Designing a nanobody against the ribosomal protein bL21

The target is bL21, a protein of the large ribosomal subunit in bacteria. The binder is a nanobody, a single antibody domain that meets its target mainly through three loops, CDR1 to CDR3. Residues are numbered sequentially along each chain as shown.

Target, bL21: MFAVIKTGGKQYRVAPDEVVTVGKIEAEAGQSVTLPVLMLGGDNPKAGAPLVDGASVTVEVVKHTRGDKVIAFKKRRRQNSRRKIGHRQDFTVVRVTSITGA
Starting nanobody: QVQLVESGGGLVQAGGSLRLSCAASGFTGGTDFMYWYRQAPGKEREWVAAIYDIDDGTEYADSVKGRFTISRDNAKNTVYLQMNSLKPEDTAVYYCYVFDDREYWGQGTQVTVSA

A model of the two together, with the target as the first chain:
């Protein structure tokens, strides 16, 4: 069984107990968050119009992280690295704790 | 400019086949998941098929399983719906759907299956 969830303007295919990195979620580490479901996959697949009413995915926030800065680390002379650092993207690592079907 | 354009609809007799296309353009991402929906007159819109991501995983509504096949050509950013063994109850406007930051729906293509 899997679900396709919507968060931060993107979709993610998730399964139970899976750890997934998503866009920043406004929650503390250890807190649980419920995310909307676009599709449930498996033996009885179902997609919504566009959301599946009554379906949800619960995730637990593991940690918050910042994006990779591969662009700036090799060319830091003359221009200080403030440009790269100031534009790091924030991410949230979550664990899928449950997938509730409709 | 972001666009979804469906084509390939038409009139066909029961037992016949049609192939629908959905061309996506102007998306910067988020076409990893593409969906077909349909809406018959007087009915709510219902999901038909989905294709997702890297392994071309597919899912179908029970009512079309075994008769319809979704596929895509990533080089053309186009999704296809091959519809075989068509029935009058497949008559509907078929819509392509993508979520990329917000919902995008195509304008639809009419499929009419006569008895």
């Amino acid at each position: 069984m899997f679900a396709v969830i919507k968060t931060g303007g993107k979709q993610y295919r998730v399964a139970p107990d899976e750890v997934v990195t998503v866009g920043k979620i406004e929650a503390e580490a250890g807190q649980s968050v419920t995310l909307p479901v676009l599709m449930l996959g498996g033996d009885n697949p179902k997609a919504g119009a566009p959301l599946v009413d009554g379906a949800s995915v619960t995730v637990e926030v593991v940690k918050h992280t910042r994006g990779d800065k591969v662009i700036a680390f090799k060319k830091r002379r003359r221009q200080n690295s403030r440009r790269k650092i100031g534009h790091r993207q924030d991410f949230t690592v979550v664990r899928v704790t449950s997938i509730t079907g409709a | 400019q972001v666009q979804l354009v469906e084509s390939g609809g038409g009139l066909v007799q029961a037992g016949g086949s049609l192939r629908l296309s959905c061309a996506a353009s102007g998306f910067t991402g988020g076409t990893d998941f593409m969906y077909w929906y349909r809406q018959a007159p007087g009915k709510e819109r219902e999901w038909v098929a989905a294709i997702y991501d890297i392994d071309d995983g597919t899912e179908y509504a029970d009512s079309v399983k075994g008769r319809f096949t979704i596929s895509r050509d990533n080089a053309k950013n186009t999704v296809y719906l091959q519809m075989n063994s068509l029935k009058p109850e497949d008559t509907a406007v078929y819509y392509c759907y993508v979520f990329d930051d917000r919902e995008y729906w195509g304008q639809g293509t009419q499929v009419t299956v006569s008895a």

The site combines strand residues V4, K6, K10, Q11, R13, L38 and M39 with loop residues F2, G8, G9 and D43 to P50. It is a mixed surface: K6, K10 and R13 carry positive charge, while F2, V4, L38, M39, P45 and P50 are nonpolar.

Every pose, gain, loss and tie described here was computed, not measured. The starting design, which is the first current lead, had no pose the model could trust, so its own contacts are unknown.

1. For the F33I + E103D variant, the predicted binding affinity held steady, and the starting design stayed the current lead. Position 33 is in CDR1 and 103 in CDR3. In the new pose, I33 rested against the target's V4 and Q11, with a hydrogen bond from its backbone to Q11, and D103 formed a salt bridge with K6. Both contacts suit their partners chemically, yet they brought no predicted gain.

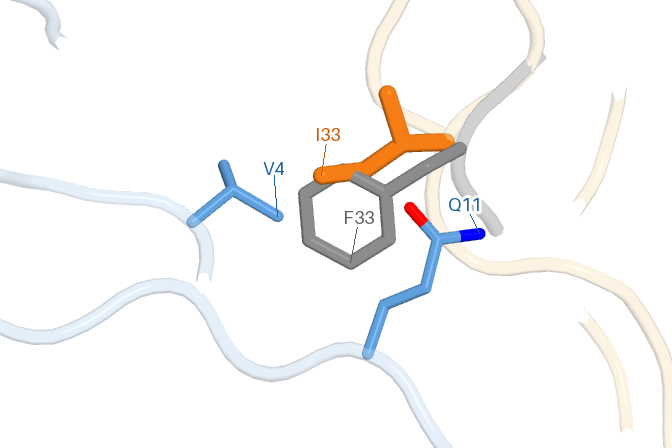
F33I, with the old binder laid onto the new pose: old side chain gray, new one orange, target residues V4 and Q11 blue. These views use one predicted model apiece and draw its polar contacts as dashes; the text counts only contacts that most of the models share.

2. Here is the call for F33Q + F99Q, in CDR1 and CDR3: predicted binding was down, and the lead did not change. Neither glutamine could be placed reliably, so the contacts explain nothing. One possible cost is at position 33, where a polar side chain replaced a nonpolar one.

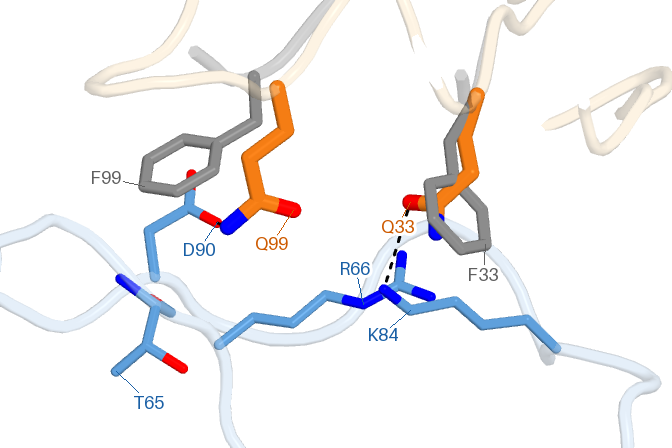
F33Q and F99Q, with the old binder laid onto the new pose and target residues T65, R66, K84 and D90 drawn.

3. The predicted effect of D55L + D100W on binding was negative, so the starting design remained in front. These edits sit in CDR2 and CDR3, and again no trustworthy pose shows what either residue did. Since the site is rich in positive charge, losing the acid at 55 may have hurt.

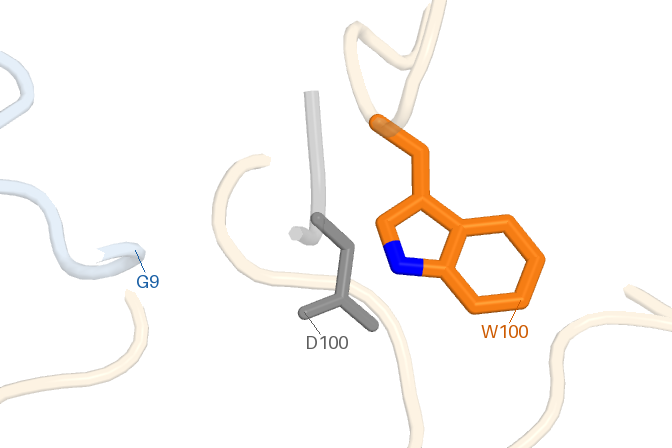
D100W, with the target's G9 drawn.

4. Per the model, Y97K + D100Y, both in CDR3, appeared to compromise binding, and the lead was kept. There was no dependable pose before or after. Lysine at 97 brought a positive charge to a site that already has several, which is a plausible reason for the drop.

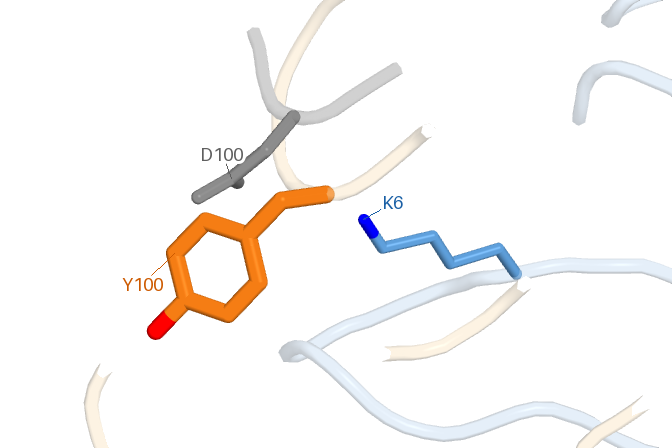
D100Y, with the old binder laid onto the new pose and the target's K6 drawn.

5. Under Y52F + F99T + D100Q, the interface with the target was predicted to become stronger, and this variant became the current lead. F52, in CDR2, settled against F2, V4, R13 and M39. In CDR3, T99 hydrogen-bonded to K6, made a backbone hydrogen bond to Q11, and touched Q11 and L38, while the backbone of Q100 bonded to K6. A small polar residue beside K6 may have helped, but the three edits came together and cannot be ranked.

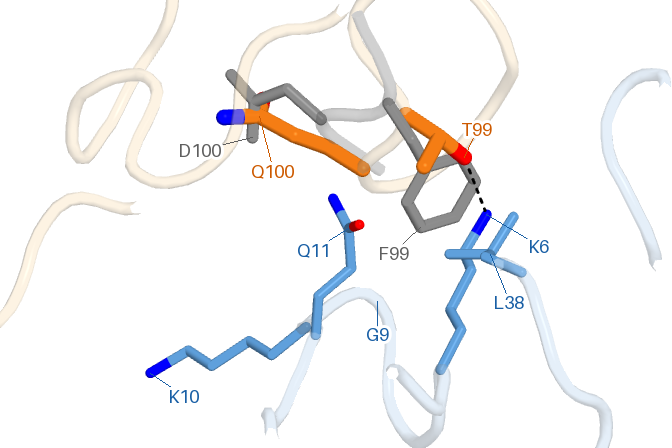
F99T and D100Q, with target residues K6, G9, K10, Q11 and L38 drawn.

6. Basically, F52L + E103L pushed predicted binding sharply downward, and the step 5 design stayed in the lead. F52 had been lying against F2, V4, R13 and M39, and E103 against P50; neither leucine could be placed with confidence. Leucine is nonpolar too, so the aromatic ring at 52 may be what was missed.

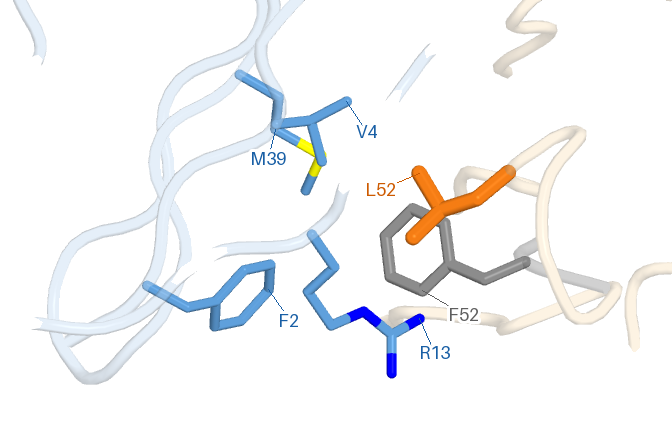
F52L, with target residues F2, V4, R13 and M39 drawn.

7. For the F33Y + Y97L variant, the predicted binding affinity declined steeply, leaving the lead as it was. F33 had covered V4, Q11, Y12 and R13, and Y97 had rested on P50. The new side chains had no reliable position. Losing the aromatic ring next to P50 is one likely cost, though the pair was not separated.

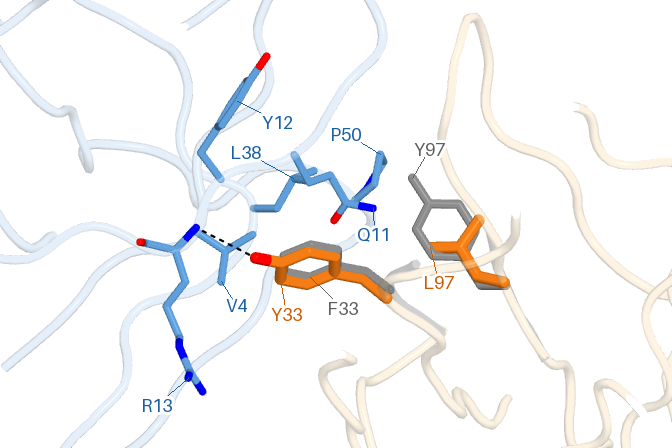
F33Y and Y97L, with target residues V4, Q11, Y12, R13, L38 and P50 drawn.

8. Here is the call for F33I + E103D, the pair from step 1 now placed on the newer lead: predicted binding was flat, and the lead was retained. I33 kept V4 and Q11 but lost Y12 and R13. D103 gave up E103's contact with P50 for a salt bridge with K6. The new charge pair may have offset the smaller nonpolar contact.

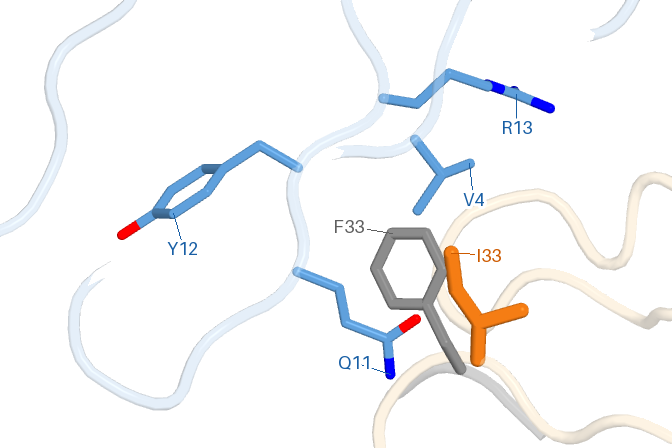
F33I, with target residues V4, Q11, Y12 and R13 drawn.

9. The predicted effect of G29D + Y97F + D101L + E103D on binding was positive, and the variant became the current lead. In CDR3, F97 kept its place against P50, L101 settled on G9 where D101 had only grazed it, and D103 paired with K6. Position 29, in CDR1, had no lasting target contact before or after. The acid facing K6 is a natural suspect, but the same salt bridge brought no gain in step 8, so the credit stays open.

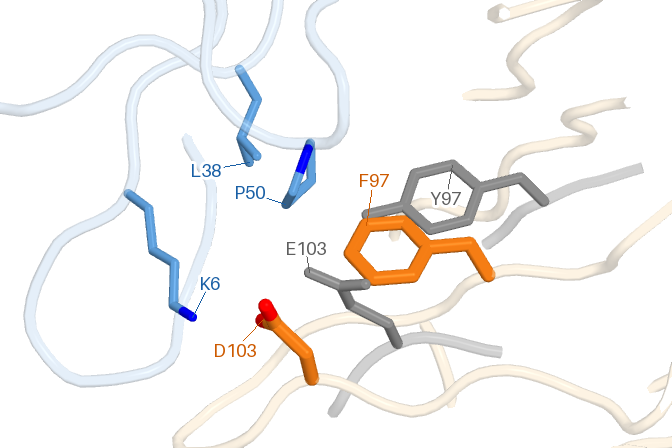
Y97F and E103D, with target residues K6, L38 and P50 drawn.

10. Per the model, T31I + F33I + E59L appeared to boost binding, and the lead moved to this design. In CDR2, L59 kept E59's contacts with F2 and M39 and added P45. I33 held V4 and Q11 but let go of Y12, and residue 31 had no steady contact either way. Elsewhere, the binder's D32 gained a salt bridge with K10 and a hydrogen bond to the backbone of Q11, and Y35 reached M39, while F52 lost F2 and M39. A nonpolar side chain probably suits the greasy patch around 59 better than a charged one.

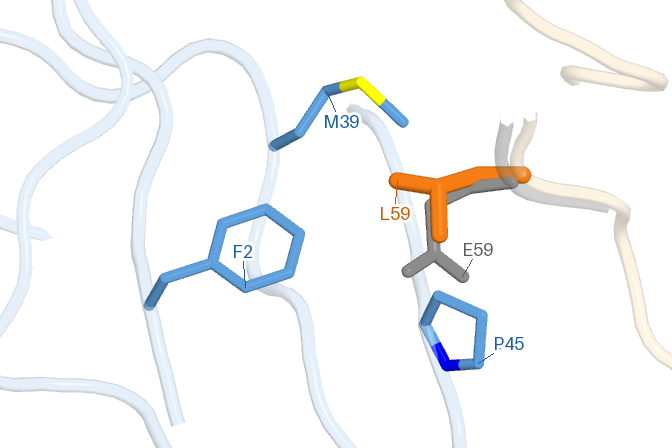
E59L, with target residues F2, M39 and P45 drawn.

11. Under L59E + L101F + D103E, the interface with the target was predicted to become weaker, so the step 10 design stayed in the lead. E59 lost P45, and E103 swapped the salt bridge with K6 for contact with P50. F101 touched G8 as well as G9, and F52 regained F2, but A50 lost M39. Returning a charge to the nonpolar patch around 59 may explain part of the drop.

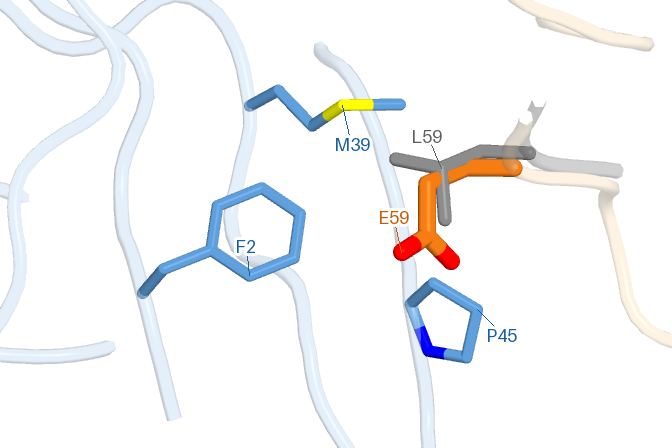
L59E, with target residues F2, M39 and P45 drawn.

12. Basically, F52L + D55E, both in CDR2, pushed predicted binding far downward, and the lead held. L52 only grazed V4 and R13, which F52 had covered firmly, and E55 lost D55's salt bridge with R13. D32 also lost its bonds to K10 and Q11, and L59 lost P45. Glutamate has the same charge as aspartate but a longer side chain, so size seems to matter at 55.

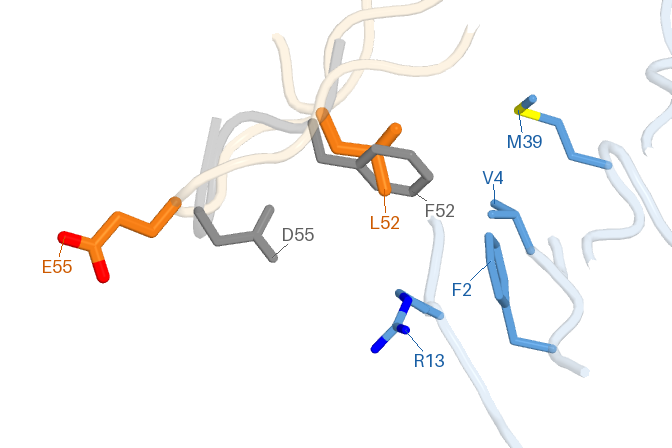
F52L and D55E, with target residues F2, V4, R13 and M39 drawn.

13. For the D32Y + Y35F + F52G variant, the predicted binding affinity declined by a wide margin, and the lead was unchanged. D32 had paired with K10 and bonded to the backbone of Q11, Y35 had hydrogen-bonded to Q11 and touched M39, and F52 had lain on V4 and R13. None of the replacements could be placed reliably. Tyrosine lacks the negative charge that D32 offered K10, a probable part of the loss.

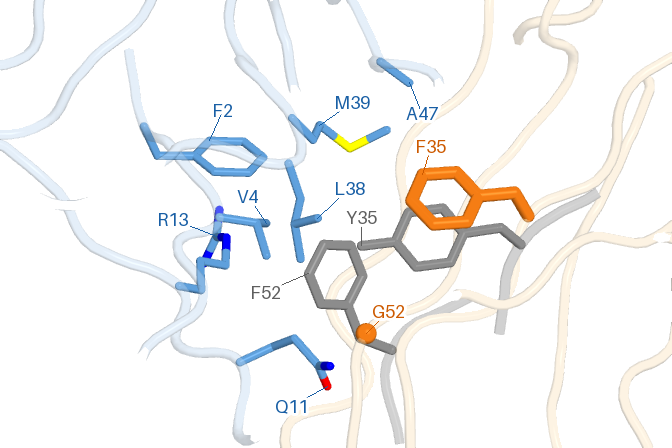
Y35F and F52G, with target residues F2, V4, Q11, R13, L38, M39 and A47 drawn.

14. Here is the call for D32W + I33Q + F52Y: predicted binding was down, and heavily, so the lead stayed put. The edits replaced D32's links to K10 and Q11, I33's contact with V4 and Q11, and F52's with V4 and R13, and the model gave no dependable pose for the new residues. Polar glutamine is a poor match for V4, which may have contributed.

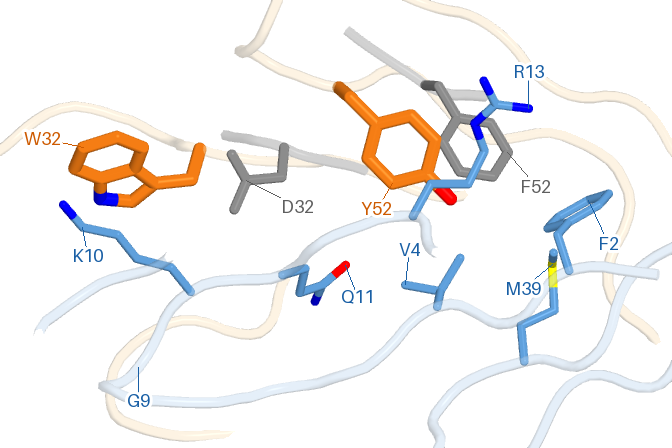
D32W and F52Y, with target residues F2, V4, G9, K10, Q11, R13 and M39 drawn.

15. The predicted effect of Y35F + F52M + L59F on binding was strongly negative, and the lead was not replaced. F35 lost the hydrogen bond to Q11 and the contact with M39, only skimming L38 and A47. M52 had just a faint touch on V4 and R13. F59 kept F2 and M39 but lost P45, and A50 lost M39. Phenylalanine has no hydroxyl, so it could not replace tyrosine's bond to Q11, a likely part of the cost.

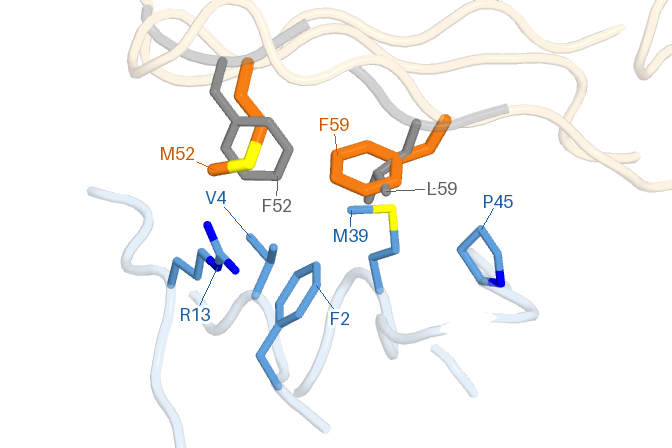
F52M and L59F, with target residues F2, V4, R13, M39 and P45 drawn.

16. Per the model, Y35F + F52E + D55A + F97R appeared to compromise binding severely, and the step 10 design kept the lead. At stake were Y35's bond to Q11, F52's cover over V4 and R13, D55's salt bridge with R13, and F97's contact with P50. No replacement had a trustworthy position. Removing an acid and adding a base probably suits this positively charged site badly.

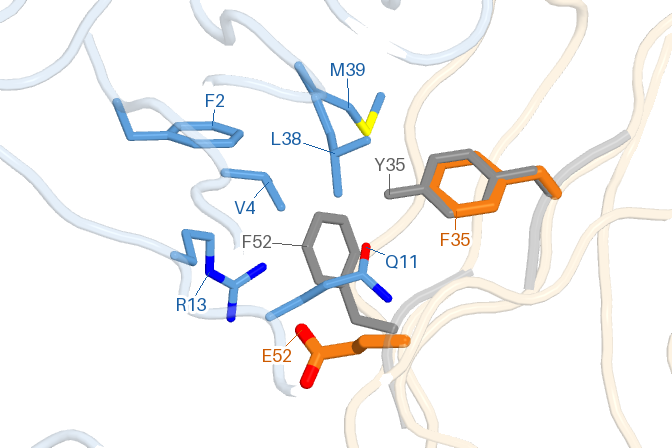
Y35F and F52E, with the variant laid onto the earlier design's pose and target residues F2, V4, Q11, R13, L38 and M39 drawn.

17. Under D53I + G57D, both in CDR2, the interface with the target was predicted to become stronger, and this variant became the current lead. D57 formed a salt bridge with R13, where glycine had made no steady contact. Residue 53 had no lasting contact before or after. The added acid facing R13 is the likelier source of the gain, though D53I was never tested apart from it.

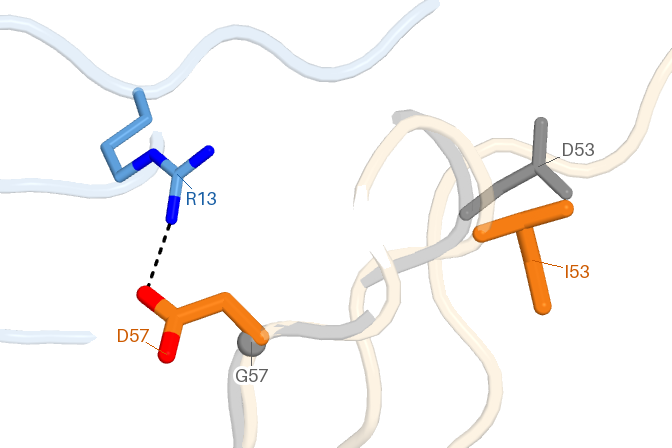
D53I and G57D, with the target's R13 drawn.

18. Basically, G30P + T99F + Q100D pushed predicted binding steeply downward, and the step 17 design remained the lead. F99 touched more of the target, covering K6, G9, K10, Q11 and L38, and kept the backbone bond to Q11, but lost T99's hydrogen bond to K6. D100 lost the backbone bond to K6, and P30 lost a faint touch on K10. D29 gained a salt bridge with K10 while D32 lost its own, along with its bond to Q11. Wider contact apparently did not make up for the lost polar bonds.

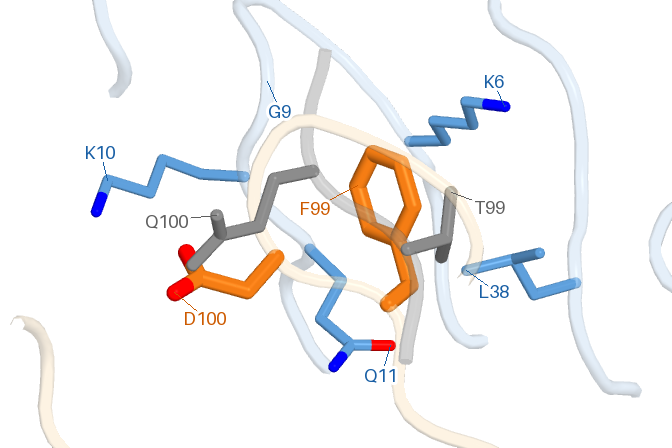
T99F and Q100D, with target residues K6, G9, K10, Q11 and L38 drawn.

19. For the G30Y + I33M + T99L variant, the predicted binding affinity declined greatly, and the lead stood. Y30 still only brushed K10, and M33 kept I33's contacts with V4 and Q11. L99 held K6, L38 and the backbone bond to Q11, but lost the hydrogen bond to K6, probably because leucine has no polar group to offer. The salt bridges from D32 to K10 and D103 to K6 also vanished, as did Q100's backbone bond to K6.

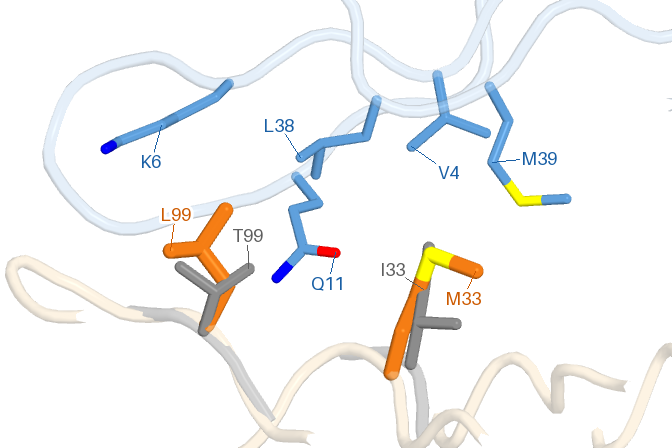
I33M and T99L, with target residues V4, K6, Q11, L38 and M39 drawn.

The overall best was the step 17 design, predicted to bind far better than the starting nanobody, with a pose the model placed confidently.

Final nanobody: QVQLVESGGGLVQAGGSLRLSCAASGFTDGIDIMYWYRQAPGKEREWVAAIFIIDDDTLYADSVKGRFTISRDNAKNTVYLQMNSLKPEDTAVYYCFVTQLRDYWGQGTQVTVSA

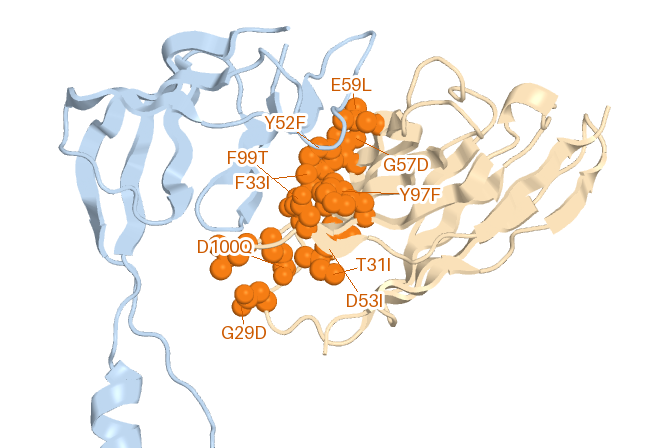
The whole final complex, with the target pale blue, the binder pale orange, and the side chains that differ from the start shown as orange spheres.

What this target wants from a binder

The predictions favor acids set against the target's positive charges. In the final design, D32 pairs with K10, D55 and D57 with R13, and D103 with K6. Every replacement tried at 32 or 55 came with a predicted loss, including glutamate at 55. The case for aspartate at 103 is weaker, since changing E103 to D gave no gain in two of its three trials.

They also favor nonpolar side chains over the greasy patches. Phenylalanine at 52 covers V4 and R13, and leucine, methionine, glycine, tyrosine and glutamate all accompanied losses there. Leucine at 59 suits F2, M39 and P45 better than glutamate appeared to. An aromatic residue at 97 suits P50, where lysine, arginine and leucine fared badly. At 33, phenylalanine and isoleucine were both tolerated, while glutamine did poorly twice.

Two positions call for polar groups. Tyrosine at 35 bonds to Q11, and phenylalanine there always came with a large predicted drop. Threonine at 99 bonds to K6, and bulkier phenylalanine or leucine lost that bond. Next to it, glutamine at 100 contributes through its backbone, so its side chain's role is less clear.

The things to avoid are extra positive charge at 97, charge at 59, and trading specific polar bonds for broader contact at 99. Nearly all the edits were tested in groups, so these are leanings for each position, not isolated effects.